The target is the N-terminal domain-containing protein of the lysozyme inhibitor LprI type from Fluviispira, and the sequence used may be just one domain of it. The site is built mostly from helices, with a few loop residues alongside, and mixes hydrophobic, polar and charged side chains.

Target sequence: MIKLIKMAIVITPILFVTNSFSQEMSMTERNQIEQDCNASNQRNMEILRAYGNRTVSAETLLQKCINSRIEISIFNSYNTIENTQELYSYTVSALENKLAELQNINTPESILEYKCLEKQKFAIEFATLANESFLKRALITANNLLRFNCDK

Starting binder, a 65-residue minibinder: MKELLEALKELIYDMIMNDPIDPRKFREEIKDALRKVKEAKNDEEGREALIKLIKEFIKEIESNE

Predicted starting complex, target first:
């Protein structure tokens, strides 16, 4: 009787581990992102057409929206700073330090990274004037670029 | 109607962050538009300020293509 109870306990933990599928949750999250971005993209294209846009494609806007939502998910996987003002101070300091380092290297790669991060630093400056939502999005992008690679 | 205002703000943010727009070139225009939104007497004035900025951005994007 005791041996049967011990075997049941061991089997139960194994079944719980094998039923955790982050890939399925990731695909579900991706599908939701695509659905949300399609709705937002339709709204943005209607505005652009109303004000004379003929050159910005719906596919480009859709991909930008998808990438932005993926950036939020990535940032949330490593960020420990919850206060927006604290995140701002950290992010601006890190950007300034990295830009200074890149100016001393002078390779094609460092020049591209410098231009990429400099644009992001300016976006943060102007996002501070917009509202906290825009500032937080700009800080998220900046931290991802600092952590991974700003070469686009 | 606030949904349209928020859609315009979202579009401007996406253009600043993701399009080939040099924010140095538009620094004063961005500041002026955001100030006008804060000071607007009604939603229409806020929307007009954002639409003006969007038109300037579209012109810049088209000139770069």
């Amino acid at each position: 009787m005791i041996k049967l109870i011990k075997m049941a306990i061991v089997i139960t933990p194994i079944l719980f581990v094998t039923n955790s599928f982050s890939q399925e949750m990731s695909m579900t999250e991706r599908n939701q992102i695509e659905q949300d971005c399609n709705a937002s993209n339709q709204r943005n294209m209607e505005i652009l057409r109303a004000y004379g846009n003929r050159t910005v494609s719906a596919e480009t806007l859709l991909q930008k929206c998808i990438n932005s939502r993926i950036e939020i998910s990535i940032f949330n996987s490593y960020n420990t700073i919850e206060n927006t003002q604290e995140l701002y101070s950290y992010t601006v300091s890190a950007l300034e330090n990295k830009l200074a380092e890149l100016q001393n290297i002078n390779t094609p790669e460092s020049i591209l990274e410098y231009k990429c991060l400099e644009k992001q630093k300016f976006a943060i400056e102007f996002a501070t004037l917009a509202n906290e939502s825009f500032l937080k999005r700009a800080l998220i992008t900046a931290n991802n670029l600092l952590r991974f690679n700003c070469d686009k | 109607m606030k949904e349209l205002l928020e859609a315009l703000k979202e579009l401007i943010y996406d253009m600043i962050m993701n399009d080939p727009i040099d924010p140095r070139k538009f620094r004063e225009e961005i500041k002026d538009a955001l100030r006008k939104v804060k000071e607007a007497k009604n939603d229409e004035e806020g929307r007009e300020a954002l639409i003006k900025l969007i038109k300037e951005f579209i012109k810049e994007i088209e000139s770069n293509e």

All structures and binding outcomes here are computed, not measured. Each step makes substitutions in the parent, the best design up to that point, and is compared with it. The starting design has no reliably predicted position on the target.

Step 1 changes the binder's tyrosine 13 to glutamate, in the first helix, and the predicted effect is negative. Neither version docks convincingly, so there are no contacts to explain the difference. The starting design remains the parent.

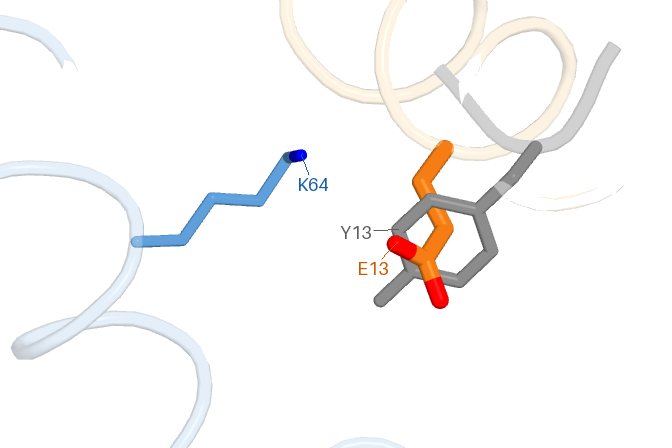
Tyrosine 13 to glutamate near target Lys64, with the old binder laid onto the new pose, the old side chain gray, the new one orange and target residues blue. In every panel, a dashed line is a polar contact in that particular model; the text goes by what most predictions agree on, which may be fewer bonds.

Step 2 pairs aspartate 19 to phenylalanine with serine 63 to valine, and the design comes out ahead in the prediction. A defined complex now appears. Phe19, in a binder loop, rests against the target's Val56, Thr60 and Leu61, while its backbone hydrogen-bonds to target Lys119. An aromatic ring plausibly suits this largely nonpolar patch better than a carboxylate. Val63, in the third helix, makes no lasting target contact, but neither substitution is tested alone. Both enter the parent.

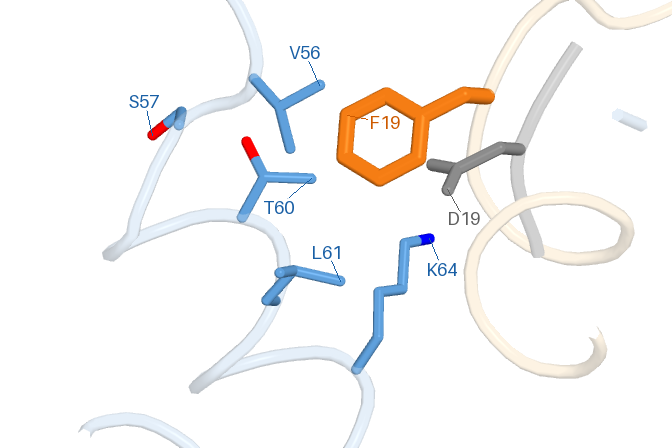
Aspartate 19 to phenylalanine, with target Val56, Ser57, Thr60, Leu61 and Lys64.

In step 3, glutamate 10 to threonine is predicted to be deleterious. In the parent, this first-helix glutamate forms salt bridges with target Arg43 and Arg137 and lies against Phe134. Threonine is shorter and uncharged, which probably explains why the variant has no dependable pose. Glu10 stays.

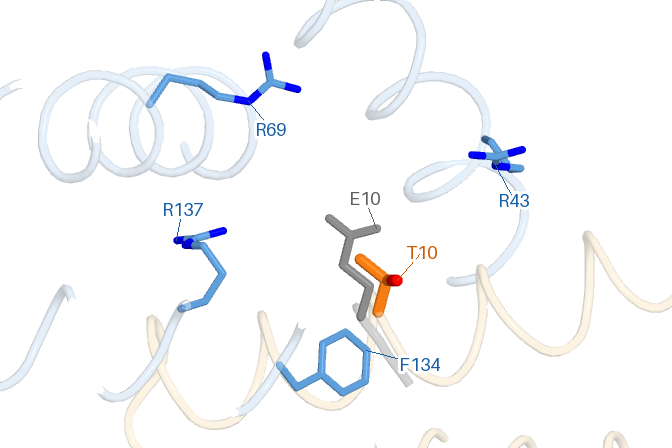
Glutamate 10 to threonine, with target Arg43, Arg69, Phe134 and Arg137.

Step 4 combines lysine 31 to glutamate with isoleucine 51 to valine, and predicted binding is reduced. Lys31, in the second helix, pairs with target Glu125, so reversing its charge could turn attraction into repulsion. Ile51, in the third, touches target Tyr51, and valine offers one carbon less. Either could account for the now uncertain docking, and neither is kept.

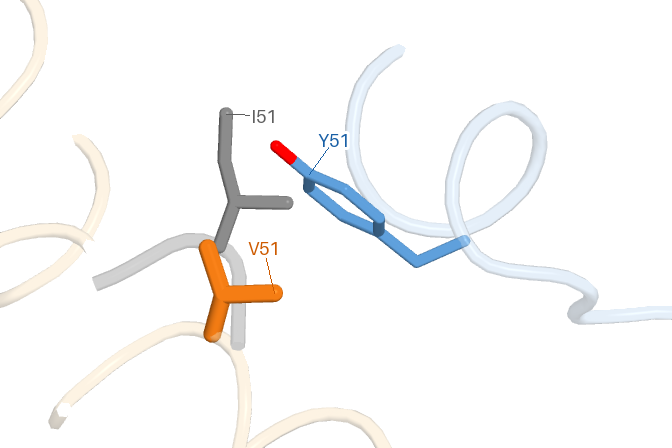
Isoleucine 51 to valine, beside target Tyr51.

With glutamate 10 to phenylalanine and isoleucine 54 to proline, step 5 falls far behind in the prediction. No reliable complex remains. Phenylalanine cannot replace the salt bridges to the target's arginines. Ile54 only grazes target Ile47 and Leu48, but proline lacks a backbone amide hydrogen and may disrupt the binder's third helix.

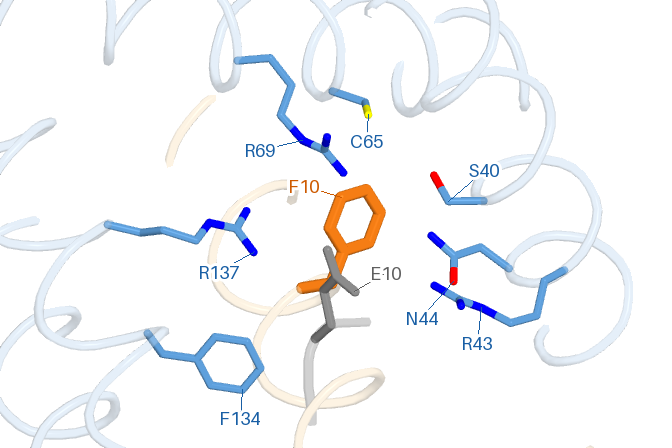
Glutamate 10 to phenylalanine, laid onto the parent's pose, with target residues including Arg43, Asn44, Phe134 and Arg137.

Step 6, isoleucine 58 to asparagine, has a strongly negative predicted effect. From the third helix, Ile58 meets target Leu48 and Asn53. The variant cannot be placed with confidence, suggesting that a polar amide is a poor replacement for a hydrocarbon side chain next to that leucine.

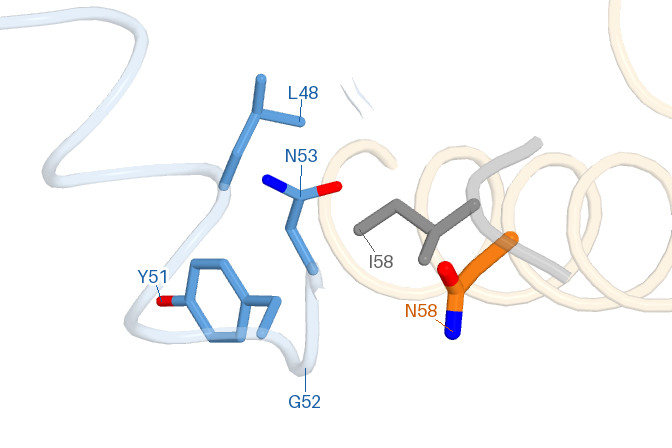
Isoleucine 58 to asparagine, laid onto the parent's pose, with target Leu48, Tyr51, Gly52 and Asn53.

Step 7 changes the binder's C-terminal glutamate 65 to tryptophan and is predicted to bind worse. Glu65 merely brushes target Thr55, too little contact to explain why the pose becomes unreliable. The parent is unchanged.

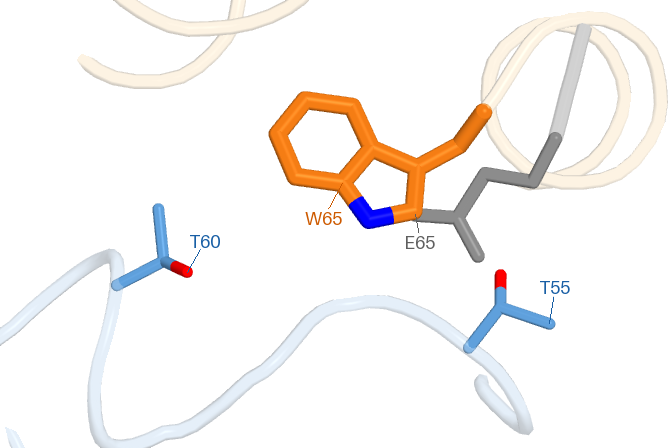
Glutamate 65 to tryptophan, laid onto the parent's pose, with target Thr55 and Thr60.

In step 8, isoleucine 54 to glutamate and lysine 55 to arginine leave predicted binding sharply reduced. Again the docking is uncertain. The first substitution puts a charge near the target's hydrophobic Ile47 and Leu48, and perhaps disturbs packing within the binder. The second keeps the charge of a residue lying against target Tyr51. Glutamate looks the harsher change, though the two cannot be separated.

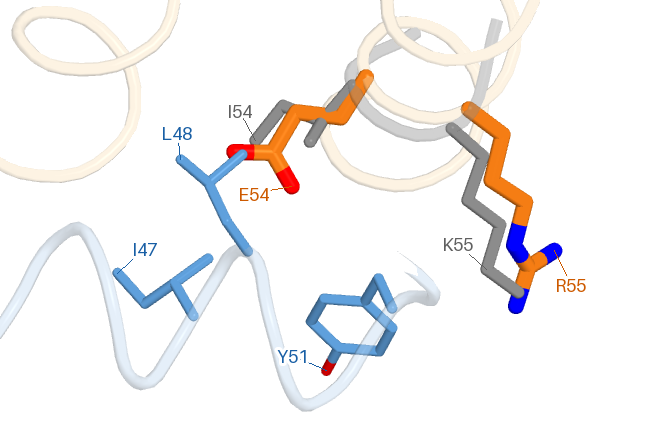
Isoleucine 54 to glutamate and lysine 55 to arginine, laid onto the parent's pose, with target Ile47, Leu48 and Tyr51.

Step 9 brings glutamate 6 to glutamine, methionine 15 to isoleucine, arginine 27 to lysine and leucine 34 to isoleucine, together predicted to be beneficial. In the first helix, position 6 trades a hydrogen bond to target Asn131 for contact with Ala130, and position 15 stays against Leu48. In the second, position 27 keeps target Phe122 but gives up a salt bridge to Glu125, while position 34 adds Glu125 to its contacts with Phe126 and Leu129.

Elsewhere, binder Lys9 shifts from target Phe134 to Leu129 and Ala130, and binder Glu10 loses its bridge to Arg137. The exchanges are too mixed to credit any one substitution. All four are carried forward.

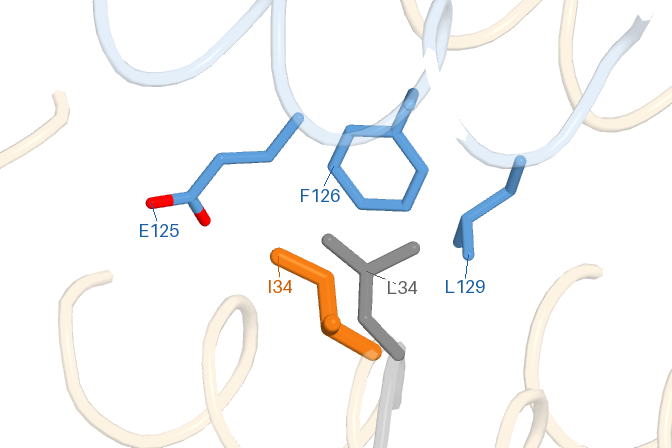
Leucine 34 to isoleucine, with the old binder laid onto the new pose, beside target Glu125, Phe126 and Leu129.

Step 10 changes lysine 9 to leucine, and predicted binding is greatly improved. The lysine touches target Leu129 and Ala130 and hydrogen-bonds to the backbone of Leu129. Leucine gives up that bond, keeps both contacts and adds Phe126. The likely benefit is that a hydrophobic side chain now covers a hydrophobic patch without bringing a charge to it. Nearby, binder Gln6 gains a hydrogen bond to the backbone of target Ala130, and Glu10 gains one to Asn131. This design becomes the parent.

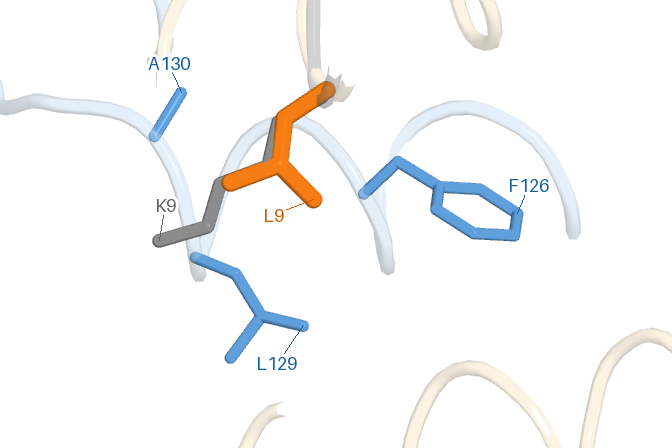
Lysine 9 to leucine, with target Phe126, Leu129 and Ala130.

Step 11, phenylalanine 19 to tryptophan with glutamate 62 to arginine, is predicted to bind much worse. Trp19 retains target Val56 but loses Thr60, Leu61 and the backbone bond to Lys119, as though the larger ring does not fit. In the third helix, Arg62 swaps contact with target Thr55 for a hydrogen bond to the backbone of Gly52, but sits near the like-charged Arg54. Both may contribute, and both are discarded.

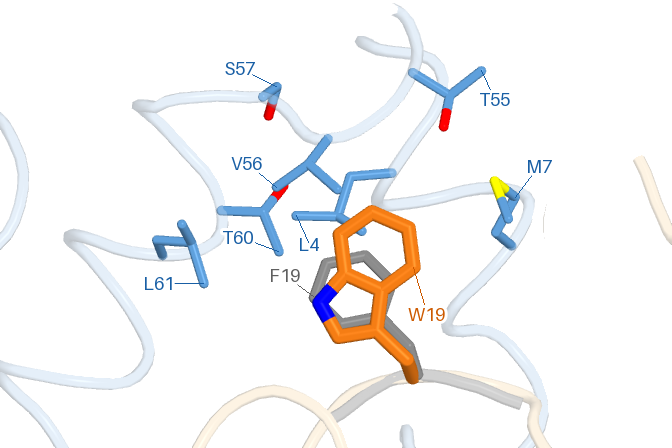
Phenylalanine 19 to tryptophan, with target residues including Val56, Thr60 and Leu61.

For step 12, leucine 4 to aspartate and proline 23 to valine, the predicted effect is positive. Both are at binder loop positions. Val23 keeps proline's contacts with target Lys119 and Phe122 and adds Glu118. Asp4 loses leucine's contact with target Ile47, but the neighboring Glu3 takes it over and also hydrogen-bonds to target Tyr51. The gain could come from either region, and both substitutions join the parent.

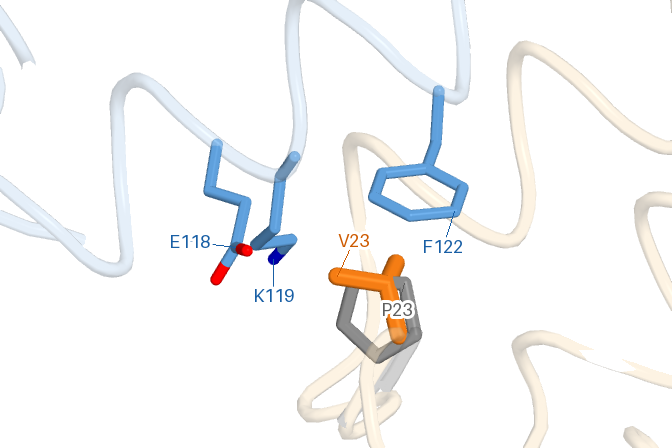
Proline 23 to valine, with target Glu118, Lys119 and Phe122.

Step 13 makes glutamate 10 to alanine and tyrosine 13 to glutamate, a pair predicted to be strongly deleterious. Ala10 still touches target Phe134 but loses the salt bridge to Arg43 and the hydrogen bond to Asn131. Tyr13 spans target Ala123, Phe134 and Ala138, whereas glutamate reaches only Ala123. The pair seems to put the wrong chemistry in both places, removing a charge beside an arginine and adding one on a nonpolar surface.

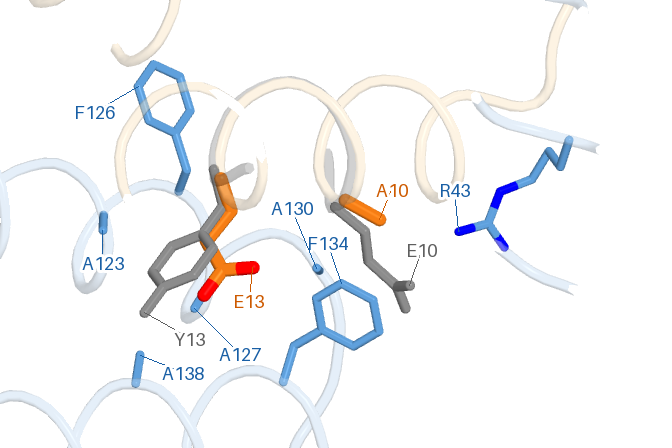
Tyrosine 13 to glutamate and glutamate 10 to alanine, with target residues including Arg43, Ala123, Phe134 and Ala138.

With leucine 11 to isoleucine and isoleucine 61 to proline, step 14 comes out behind in the prediction. Position 11, in the first helix, still meets target Asn44, Ile47 and Leu48. Position 61 loses its faint contacts with Thr55 and Val56, and binder Glu62 loses a hydrogen bond to the backbone of target Arg54. Proline may be distorting the end of the third helix, although an effect of Ile11 cannot be excluded.

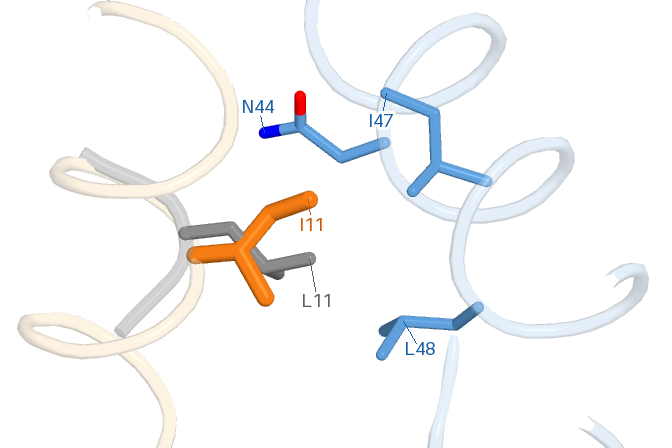
Leucine 11 to isoleucine, with target Asn44, Ile47 and Leu48.

In step 15, valine 23 to histidine greatly reduces predicted binding. Valine nestles against target Glu118, Lys119 and Phe122, while the histidine variant has no trustworthy pose. Since proline and valine are both accommodated, the larger, more polar ring is probably a poor fit.

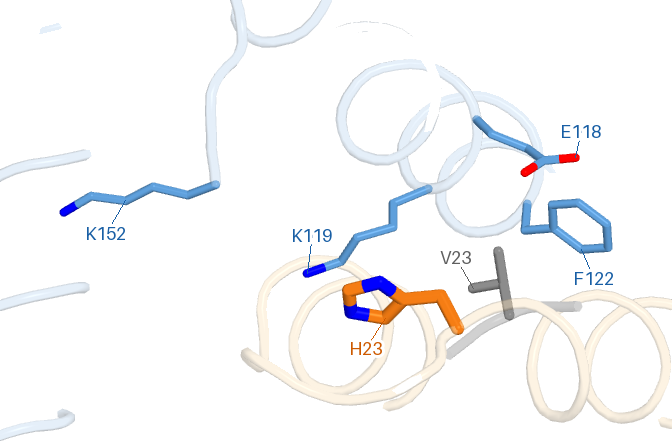
Valine 23 to histidine, laid onto the parent's pose, with target Glu118, Lys119, Phe122 and Lys152.

Step 16 combines methionine 1 to asparagine, tyrosine 13 to tryptophan, isoleucine 30 to tyrosine and isoleucine 34 to phenylalanine, and is predicted to bind far worse. Position 1 loses only marginal contacts, and Trp13 keeps the same three target partners as tyrosine. The second helix changes more: Tyr30 loses target Phe122 and only skims Phe126, while Phe34 exchanges Glu125 and Phe126 for Leu129. Bulky rings may prevent close packing here, but no substitution is isolated.

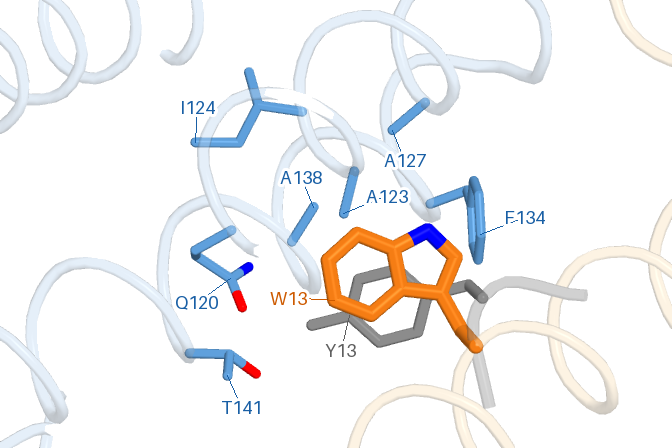
Tyrosine 13 to tryptophan, with target residues including Ala123, Phe134 and Ala138.

The best design overall comes from step 12. It carries Asp4, Gln6, Leu9, Ile15, Phe19, Val23, Lys27, Ile34 and Val63, has a confidently modelled interface, and is predicted to bind far better than the start.

Final sequence: MKEDLQALLELIYDIIMNFPIDVRKFKEEIKDAIRKVKEAKNDEEGREALIKLIKEFIKEIEVNE

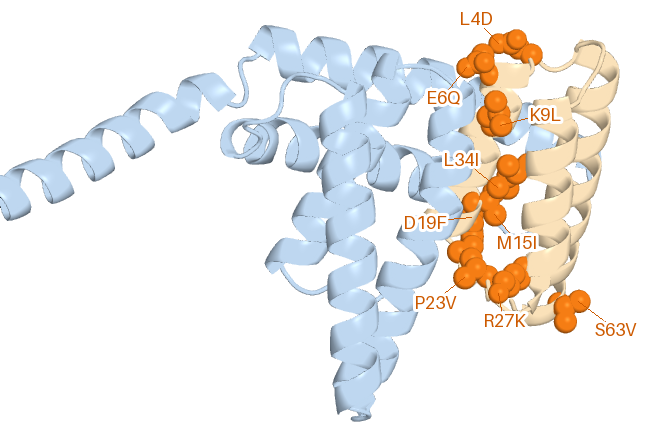
The final complex, with the target pale blue, the binder pale orange and side chains that differ from the start shown as orange spheres.

The predictions favor a binder that covers two hydrophobic regions of this target. Around target Phe122, Phe126 and Leu129, they favor aliphatic side chains: the binder's Leu9 most clearly, along with Val23, Ile30 and Ile34. Around target Ile47, Leu48 and Tyr51, the binder's Leu11, Ile15, Ile51 and Ile58 supply similar packing. Aromatic rings suit two binder positions, with Phe19 against target Val56 and Leu61, and Tyr13 against Ala123, Phe134 and Ala138. Binder position 10 appears to need a negative charge that can reach target Arg43.

The predictions argue against polar replacements at binder positions 23 and 58 and against glutamate at 13. With less certainty, because these come in combinations, they also disfavor larger rings at 19, 30 and 34, proline in the third helix, a charge at 54, and like charges facing the target's Glu125 or Arg54.